The starting design is an 86-residue minibinder against a 2'-5' RNA ligase family protein from Rathayibacter.

Target sequence: MRSIEVLLDSESEARVRGQWQALEAAGIPSLALHTSESNRPHLTLVAGPELVAPDPGALAPLPDSVDLVAILLFPHAGRFVLAWGVIRSPALEALHARTARLVPGGIETSLPESWTPHISLSRRLRAEHLGQAVPLLGEPFTVGLAGIRFWDGNTRTVTDL

Starting design: DDDDDDDAFIKLILSILKSKKKNSDSDESEEIIKIIYKYYKKSKNNPGAKPMFFVIVNWENLSPKRKKLANKFLKYQLKIFKKFLK

Folding the sequences together gives this model.
Amino acid sequence: MRSIEVLLDSESEARVRGQWQALEAAGIPSLALHTSESNRPHLTLVAGPELVAPDPGALAPLPDSVDLVAILLFPHAGRFVLAWGVIRSPALEALHARTARLVPGGIETSLPESWTPHISLSRRLRAEHLGQAVPLLGEPFTVGLAGIRFWDGNTRTVTDL
Amino acid sequence: DDDDDDDAFIKLILSILKSKKKNSDSDESEEIIKIIYKYYKKSKNNPGAKPMFFVIVNWENLSPKRKKLANKFLKYQLKIFKKFLK
Repeated sequence: MRSIEVLLDSESEARVRGQWQALEAAGIPSLALHTSESNRPHLTLVAGPELVAPDPGALAPLPDSVDLVAILLFPHAGRFVLAWGVIRSPALEALHARTARLVPGGIETSLPESWTPHISLSRRLRAEHLGQAVPLLGEPFTVGLAGIRFWDGNTRTVTDL
Repeated sequence: DDDDDDDAFIKLILSILKSKKKNSDSDESEEIIKIIYKYYKKSKNNPGAKPMFFVIVNWENLSPKRKKLANKFLKYQLKIFKKFLK
């Protein structure tokens, strides 16, 4: 699987990593379990098996920030992905539409009509942990954005865009 | 097993919604829970079903600005979910 991903600014990344670590400290598996340098908080614009990286700078401009609004639970194989839902501001919608046009071959949930932007916190959350996990996240906040990357899961490589 | 996980999730959602004010929101909140549960069951019984997820909002702790954003997000997500049910 390949993806075009927006990264957070330093302060926002540290805050989200702090939430990953708070989940782990409470005995709830989070994305903090992955030690790779490529493991960073991010917002996926498009994902697909055969995506091709666009030229650097082709996806500009990037919104300065996005607003988190809600907690999302994506059911999968008897567990959940826990994430912050992100509001689709006009600037974020424009970036997403441009990305979908320049980077074809996205999966259905990457299409403009079914895309829900989010920042993942845990991928294998058990339902019994929801009552503990949700309060640990606190209130929604604003995150700053800084950079876009191409992730190639087949080669486990990152390309700055 | 899977049925026990469903029960825990529903109890959690009901607990979060019960912590809200008792005003007109309680009737809308129960309807939202029923819609969320219907989507969850459909997704669980139909592996090809997309996009299926749950949305949790803690209204009591939100600023007025954040409440407006949450309402905008929920209206958009409900439109998507209603299309899935058809």

The binder's strand pairs with a target strand, F54 and I56 forming backbone hydrogen bonds to the target's L73 and I71. Helix 1 rests on the target's F80, A127 and L130, helix 2 on P75 and F80, and helix 3 runs from around D67 to S114.

All structures and binding effects here are computed, not measured, and may be mistaken. Each candidate mutates the best design so far, called the incumbent, and is compared with it.

## Candidate 1

The binder's loop residue M52 grazes the target's F74 and P75. Is M to W at position 52 likely to strengthen binding?

Result: No, it is probably neutral, and the incumbent stays. Tryptophan packs on the target's P75, but its larger ring brings no evident benefit.

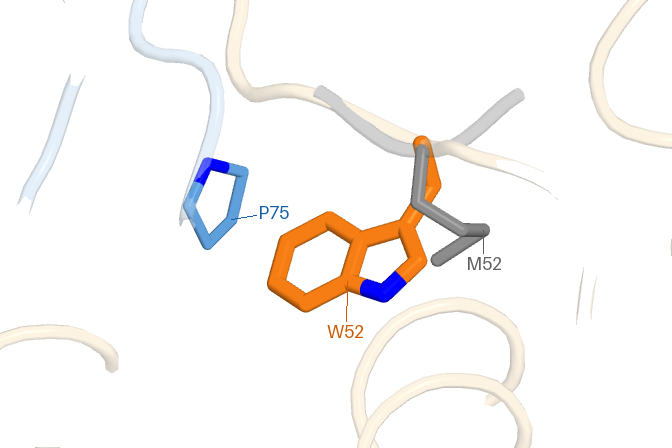
M to W at position 52 beside the target's P75, with the old side chain gray, the new one orange and target residues blue. Throughout, dashed lines are the polar contacts of just the one model drawn; the text follows the consensus of the predictions, so the two can differ.

## Candidate 2

The mutations are L to F at position 12, N to S at 46, G to Q at 48 and N to L at 61. In helix 1, L12 touches the target's L130. Of the loop residues, N61 touches the target's E139, while N46 and G48 have no steady partner. Could these mutations cost the binder some grip?

Result: No, the predicted grip tightens, and this becomes the incumbent. F12 spans the target's L73, L130, G131 and V134, and L61 adds P140; S46 and Q48 stay clear. Fuller hydrophobic packing is a plausible reason, though no single mutation can take the credit.

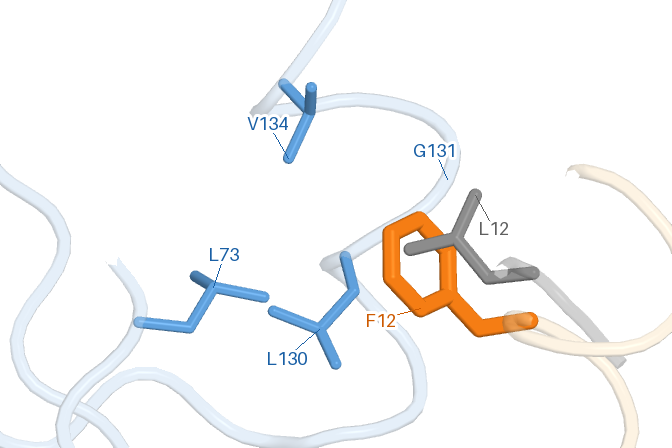
L to F at position 12, with the target's L73, L130, G131 and V134.

## Candidate 3

The binder's loop residue K50 brushes the target's F74 and T109. Is K to A at position 50 favourable for binding?

Result: No, it is predicted to be unfavourable and is dropped. Alanine has no steady contact. Lysine's reach may matter, though such light contacts hardly explain the loss.

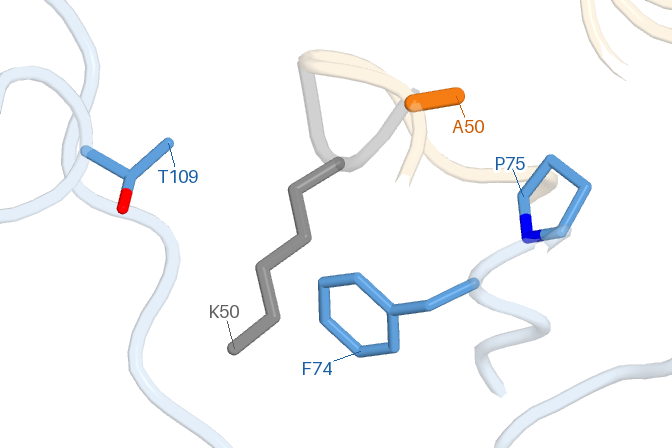
K to A at position 50, with the target's F74, P75 and T109.

## Candidate 4

In helix 3, L69 lies against the target's D67 and I87. With L to I at position 69, how would the binder fare?

Result: Likely worse than the incumbent, which stays. Isoleucine keeps the target's I87 but loses D67. Branching next to the backbone may fit this site poorly, and is generally less comfortable in a helix.

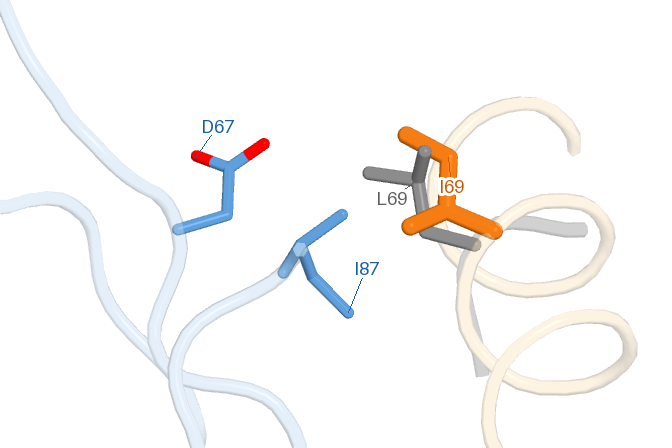
L to I at position 69, with the target's D67 and I87.

## Candidate 5

The incumbent still has L69 against the target's D67 and I87. Is L to M at position 69 likely to strengthen binding?

Result: No, it is probably neutral, so leucine stays. Methionine touches both target residues. Like leucine, it has no branch beside the backbone, which supports the idea that shape matters here.

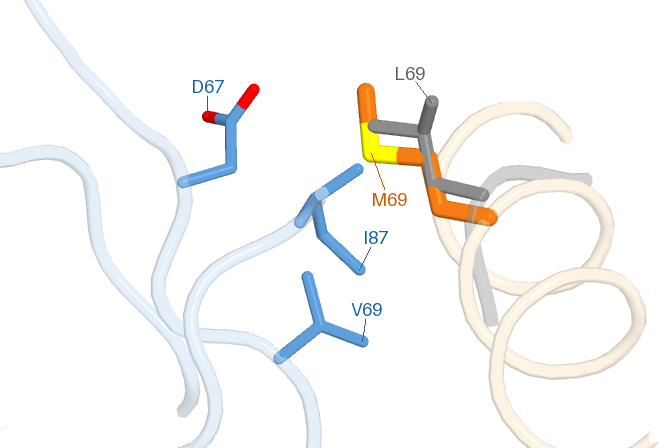
L to M at position 69, with the target's D67, V69 and I87.

## Candidate 6

The binder's strand residue V55 rests on the target's L72. Could V to M at position 55 loosen the grip?

Result: No, the modelled grip stays about the same, and valine remains. Methionine extends to the target's A70 as well, but the binder's F12 loses the target's L73, so gains and losses may cancel.

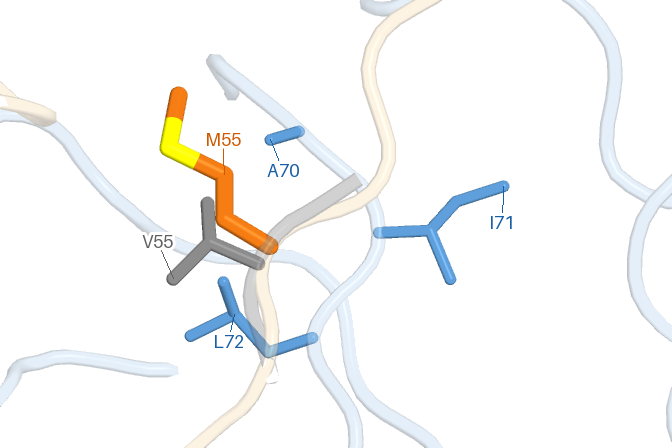
V to M at position 55, with the target's A70, I71 and L72.

## Candidate 7

The binder's loop residue L62 touches the target's V69 and P140. Is L to W at position 62 a favourable mutation?

Result: No, the prediction is unfavourable, and leucine stays. Tryptophan keeps only P140, and the binder's F53 loses the target's L72, F74 and T116. The bulky ring may disturb how the binder sits, despite new contacts from helix 2.

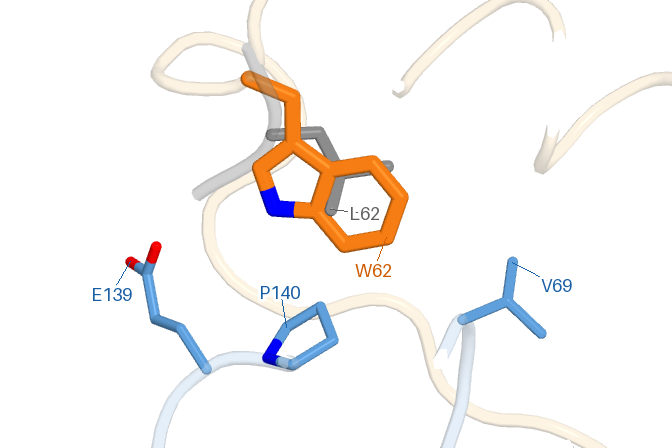
L to W at position 62, with the target's V69, E139 and P140.

## Candidate 8

F12 in helix 1 covers the target's L73, L130, G131 and V134. How would a binder with F to M at position 12 compare?

Result: It is predicted to bind worse, so phenylalanine stays. Methionine keeps only L130 and G131, and the binder's A8 loses the target's A127 and E128. This lone mutation suggests that a broad, rigid ring fills the patch better than a slender, flexible chain.

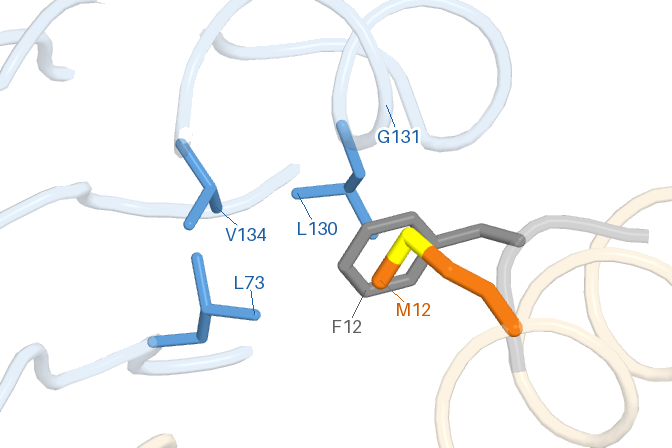
F to M at position 12, with the target's L73, L130, G131 and V134.

## Candidate 9

The mutations are F to M at position 9, V to I at 55, I to A at 56 and Y to K at 76. On the target, F9 touches F80 and L130, V55 touches L72, and I56 pairs with I71 while contacting L73 and V134. The binder's Y76 leans on the target's R88 and hydrogen-bonds to P112's backbone. Is this set likely to strengthen binding?

Result: No, it is predicted to weaken binding greatly, and it is discarded. No reliable bound arrangement emerges, so new contacts cannot be read. Lost hydrophobic bulk and a lysine near the target's positive R88 are possible causes.

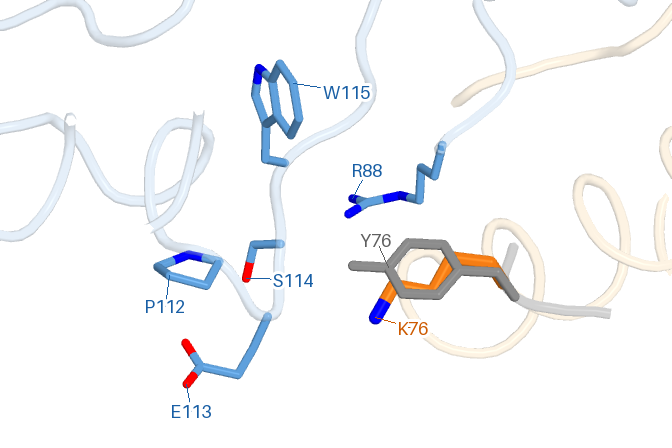
Y to K at position 76, with the target's R88, P112, E113, S114 and W115.

## Candidate 10

The mutations are F to M at position 9, Y to R at 40, K to L at 50 and L to T at 61. On the target, F9 touches F80 and L130, Y40 in helix 2 touches F80, K50 grazes F74 and T109, and L61 meets E139 and P140. Could the binder lose grip?

Result: Yes, the predicted grip loosens sharply, and the incumbent stays. The binder shifts: M9 adds the target's L73 and A127, R40 moves to P75, L50 meets T109 and T61 hydrogen-bonds to E139. Removing both aromatic rings beside the target's F80 may contribute, but the mutations cannot be separated.

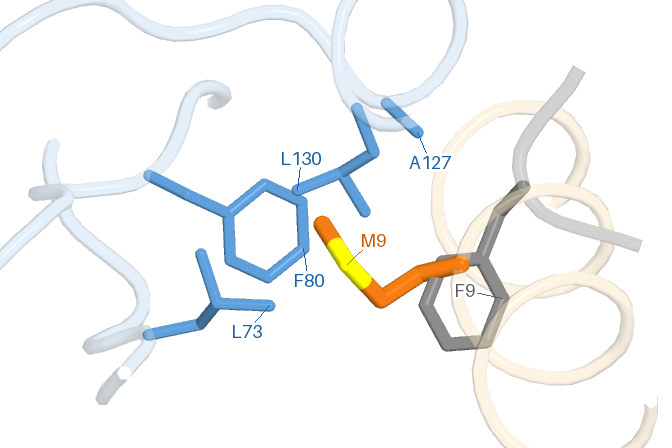
F to M at position 9, with the target's L73, F80, A127 and L130.

## Candidate 11

The mutations are N to K at position 23, K to Q at 44, F to A at 53 and R to Q at 66. Loop residue N23 has no steady partner. On the target, K44 in helix 2 touches G78, and loop residue F53 touches L72, F74 and T116. R66 in helix 3 contacts V69, P140 and F141, hydrogen-bonding to T142 and P140's backbone. Is the combination favourable?

Result: Yes, it is predicted to be favourable and becomes the incumbent. K23 stays clear, Q44 keeps the target's G78, A53 keeps L72 and F74, and Q66 only skims V69 and P140. These thinner contacts do not explain the gain.

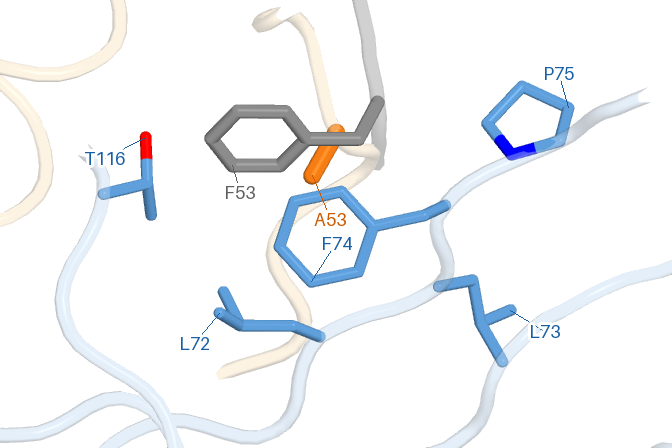
F to A at position 53, with the target's L72, L73, F74, P75 and T116.

## Candidate 12

The mutations are F to I at position 9, Y to D at 39, Q to F at 44 and M to L at 52. On the target, F9 touches F80, Q44 touches G78, and M52 grazes F74 and P75. Y39 in helix 2 has no steady partner. How would this binder fare?

Result: Likely far worse than the incumbent, which stays. I9 adds the target's A127 and F44 adds P75 and F80, while D39 and L52 hold no steady contact. The binder's F12 and S43 lose the target's L73 and P75, respectively. Existing packing may be disturbed, but the culprit is unclear.

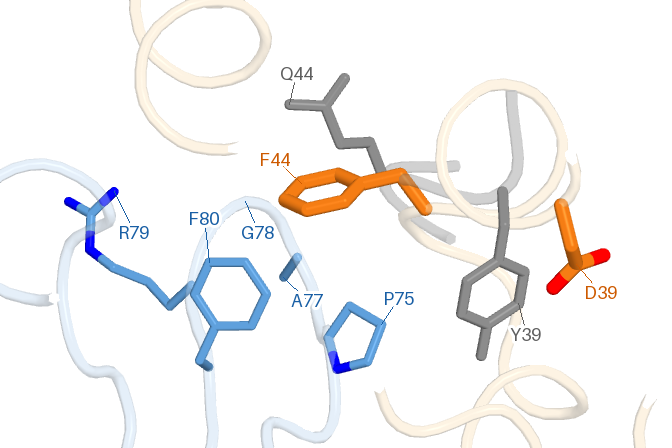
Q to F at position 44 and Y to D at 39, with the target's P75, A77, G78, R79 and F80.

## Candidate 13

The binder's loop residue A49 lightly touches the target's H76 and T109. Is A to P at position 49 likely to strengthen binding?

Result: Yes, likely, and this becomes the incumbent. Proline packs on the target's I107, while the binder's Q44 gains P75 and H76, including a hydrogen bond to H76's backbone. Proline restricts backbone motion and may hold the loop in a shape that suits this surface.

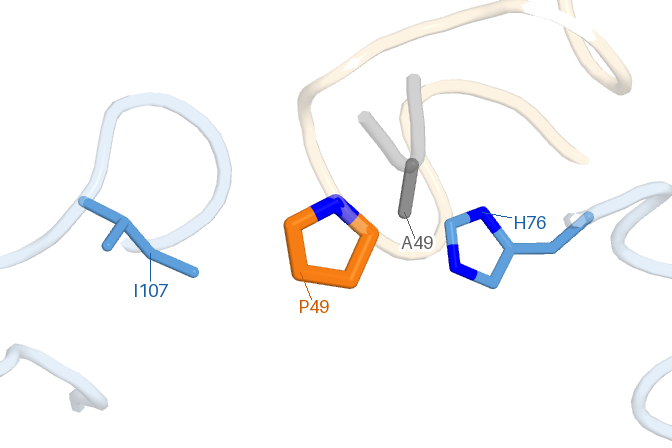
A to P at position 49, with the target's H76 and I107.

## Candidate 14

The mutations are S to N at position 43, M to H at 52, I to V at 56 and L to E at 69. S43 in helix 2 hydrogen-bonds to the backbone of the target's P75, which M52 also touches. I56 pairs with the target's I71 and contacts L73 and V134, while L69 meets D67 and I87. Could the grip suffer?

Result: Yes, it is expected to loosen greatly, and the candidate is dropped. N43 loses contact, H52 only grazes the target, and V56 keeps the pairing without the packing. E69 retains the target's I87 but puts negative charge beside D67. Repulsion and lost packing may both contribute.

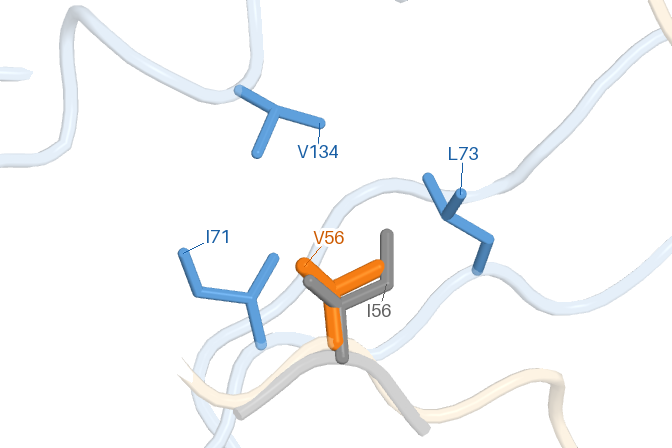
I to V at position 56, with the target's I71, L73 and V134.

## Candidate 15

The binder's loop residue N58 just reaches the target's I71. Does N to Q at position 58 favour binding?

Result: No, it is computed to be unfavourable, and asparagine stays. Glutamine hydrogen-bonds to the backbone of the target's G138, but the binder's S43 and Q44 lose their bonds to the target's P75 and H76. That trade may be a net loss.

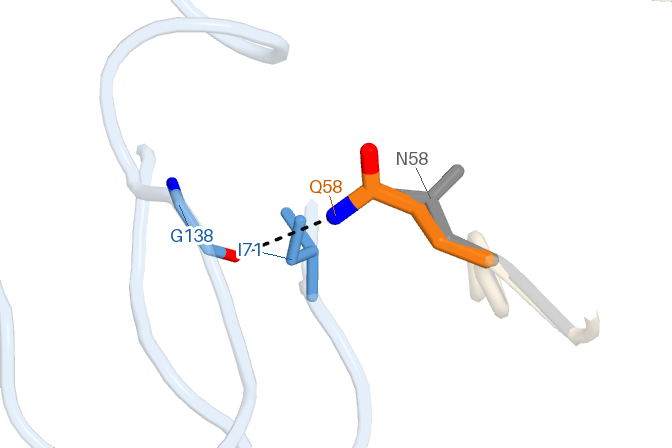
N to Q at position 58, with the target's I71 and G138.

## Candidate 16

I80 in helix 3 rests on the target's S114. How would the binder fare with I to L at position 80?

Result: Likely worse than the incumbent, so isoleucine stays. Leucine also touches the target's S114, leaving the difference unexplained by contacts.

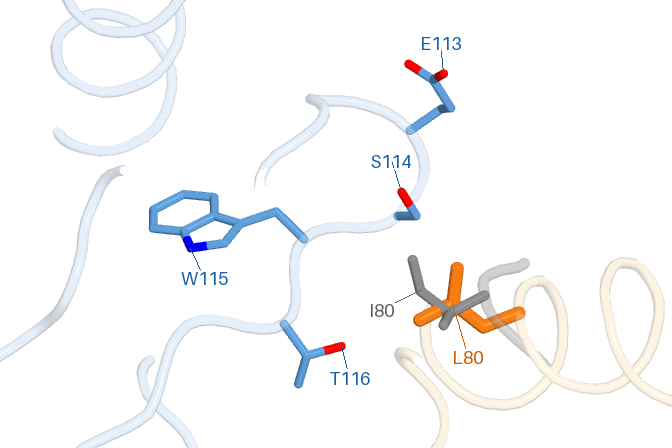
I to L at position 80, with the target's E113, S114, W115 and T116.

## Candidate 17

The mutations are F to L at position 12, K to M at 50, L to Q at 61 and K to R at 83. On the target, F12 covers L73, L130, G131 and V134, and K50 now contacts F74 and V81 and hydrogen-bonds to H118. L61 skims the target's G138 to P140, and K83 in helix 3 hydrogen-bonds to S114. Is this set likely to strengthen binding?

Result: No, it is expected to weaken binding greatly, and the incumbent stays. L12 keeps only the target's L130, M50 moves to P75, Q61 remains marginal and R83 shifts to E113. Reduced packing at position 12 echoes candidate 8, though the lysines' lost hydrogen bonds may also matter.

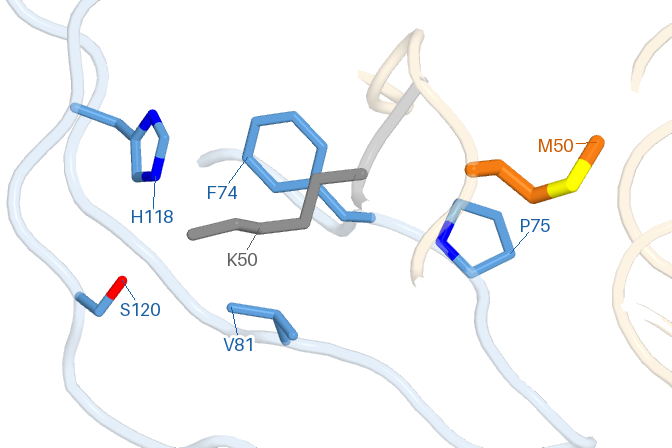
K to M at position 50, with the target's F74, P75, V81, H118 and S120.

## What the target wants

The best design is candidate 13, which also carries the mutations of candidates 2 and 11. It is predicted to bind far better than the starting design.

Final design: DDDDDDDAFIKFILSILKSKKKKSDSDESEEIIKIIYKYYKKSQNSPQPKPMAFVIVNWELLSPKQKKLANKFLKYQLKIFKKFLK

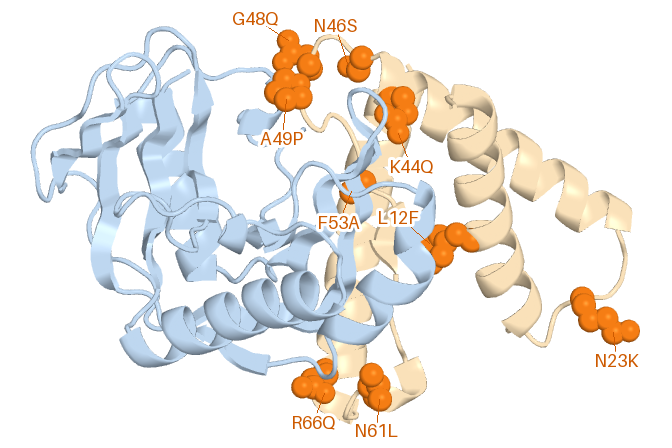
The final complex, target pale blue and binder pale orange, with side chains that differ from the start as orange spheres.

The predictions favour a binder strand, F54 to I56, paired with the target's I71 to L73 and flanked by hydrophobic side chains. An aromatic ring at binder position 12 suits the target's L73, L130, G131 and V134, which I56 also helps cover. F9 and Y40 cover the target's F80, and Y76 meets R88, although these and I56 change only in groups.

Around the target's F74 to R79, the predictions favour proline at binder position 49 and lysine at 50, with polar S43 and Q44 bonding to target backbone. Helix 3 does best with leucine or methionine at 69 and isoleucine at 80. Its F73 and Q77 also hold the interface but are untested.

Extra bulk at binder positions 52 or 55 brings no predicted gain. The predictions argue against tryptophan at 62, glutamine at 58, isoleucine at 69 and trimming positions 12 or 50, and, less certainly, against negative charge beside the target's D67.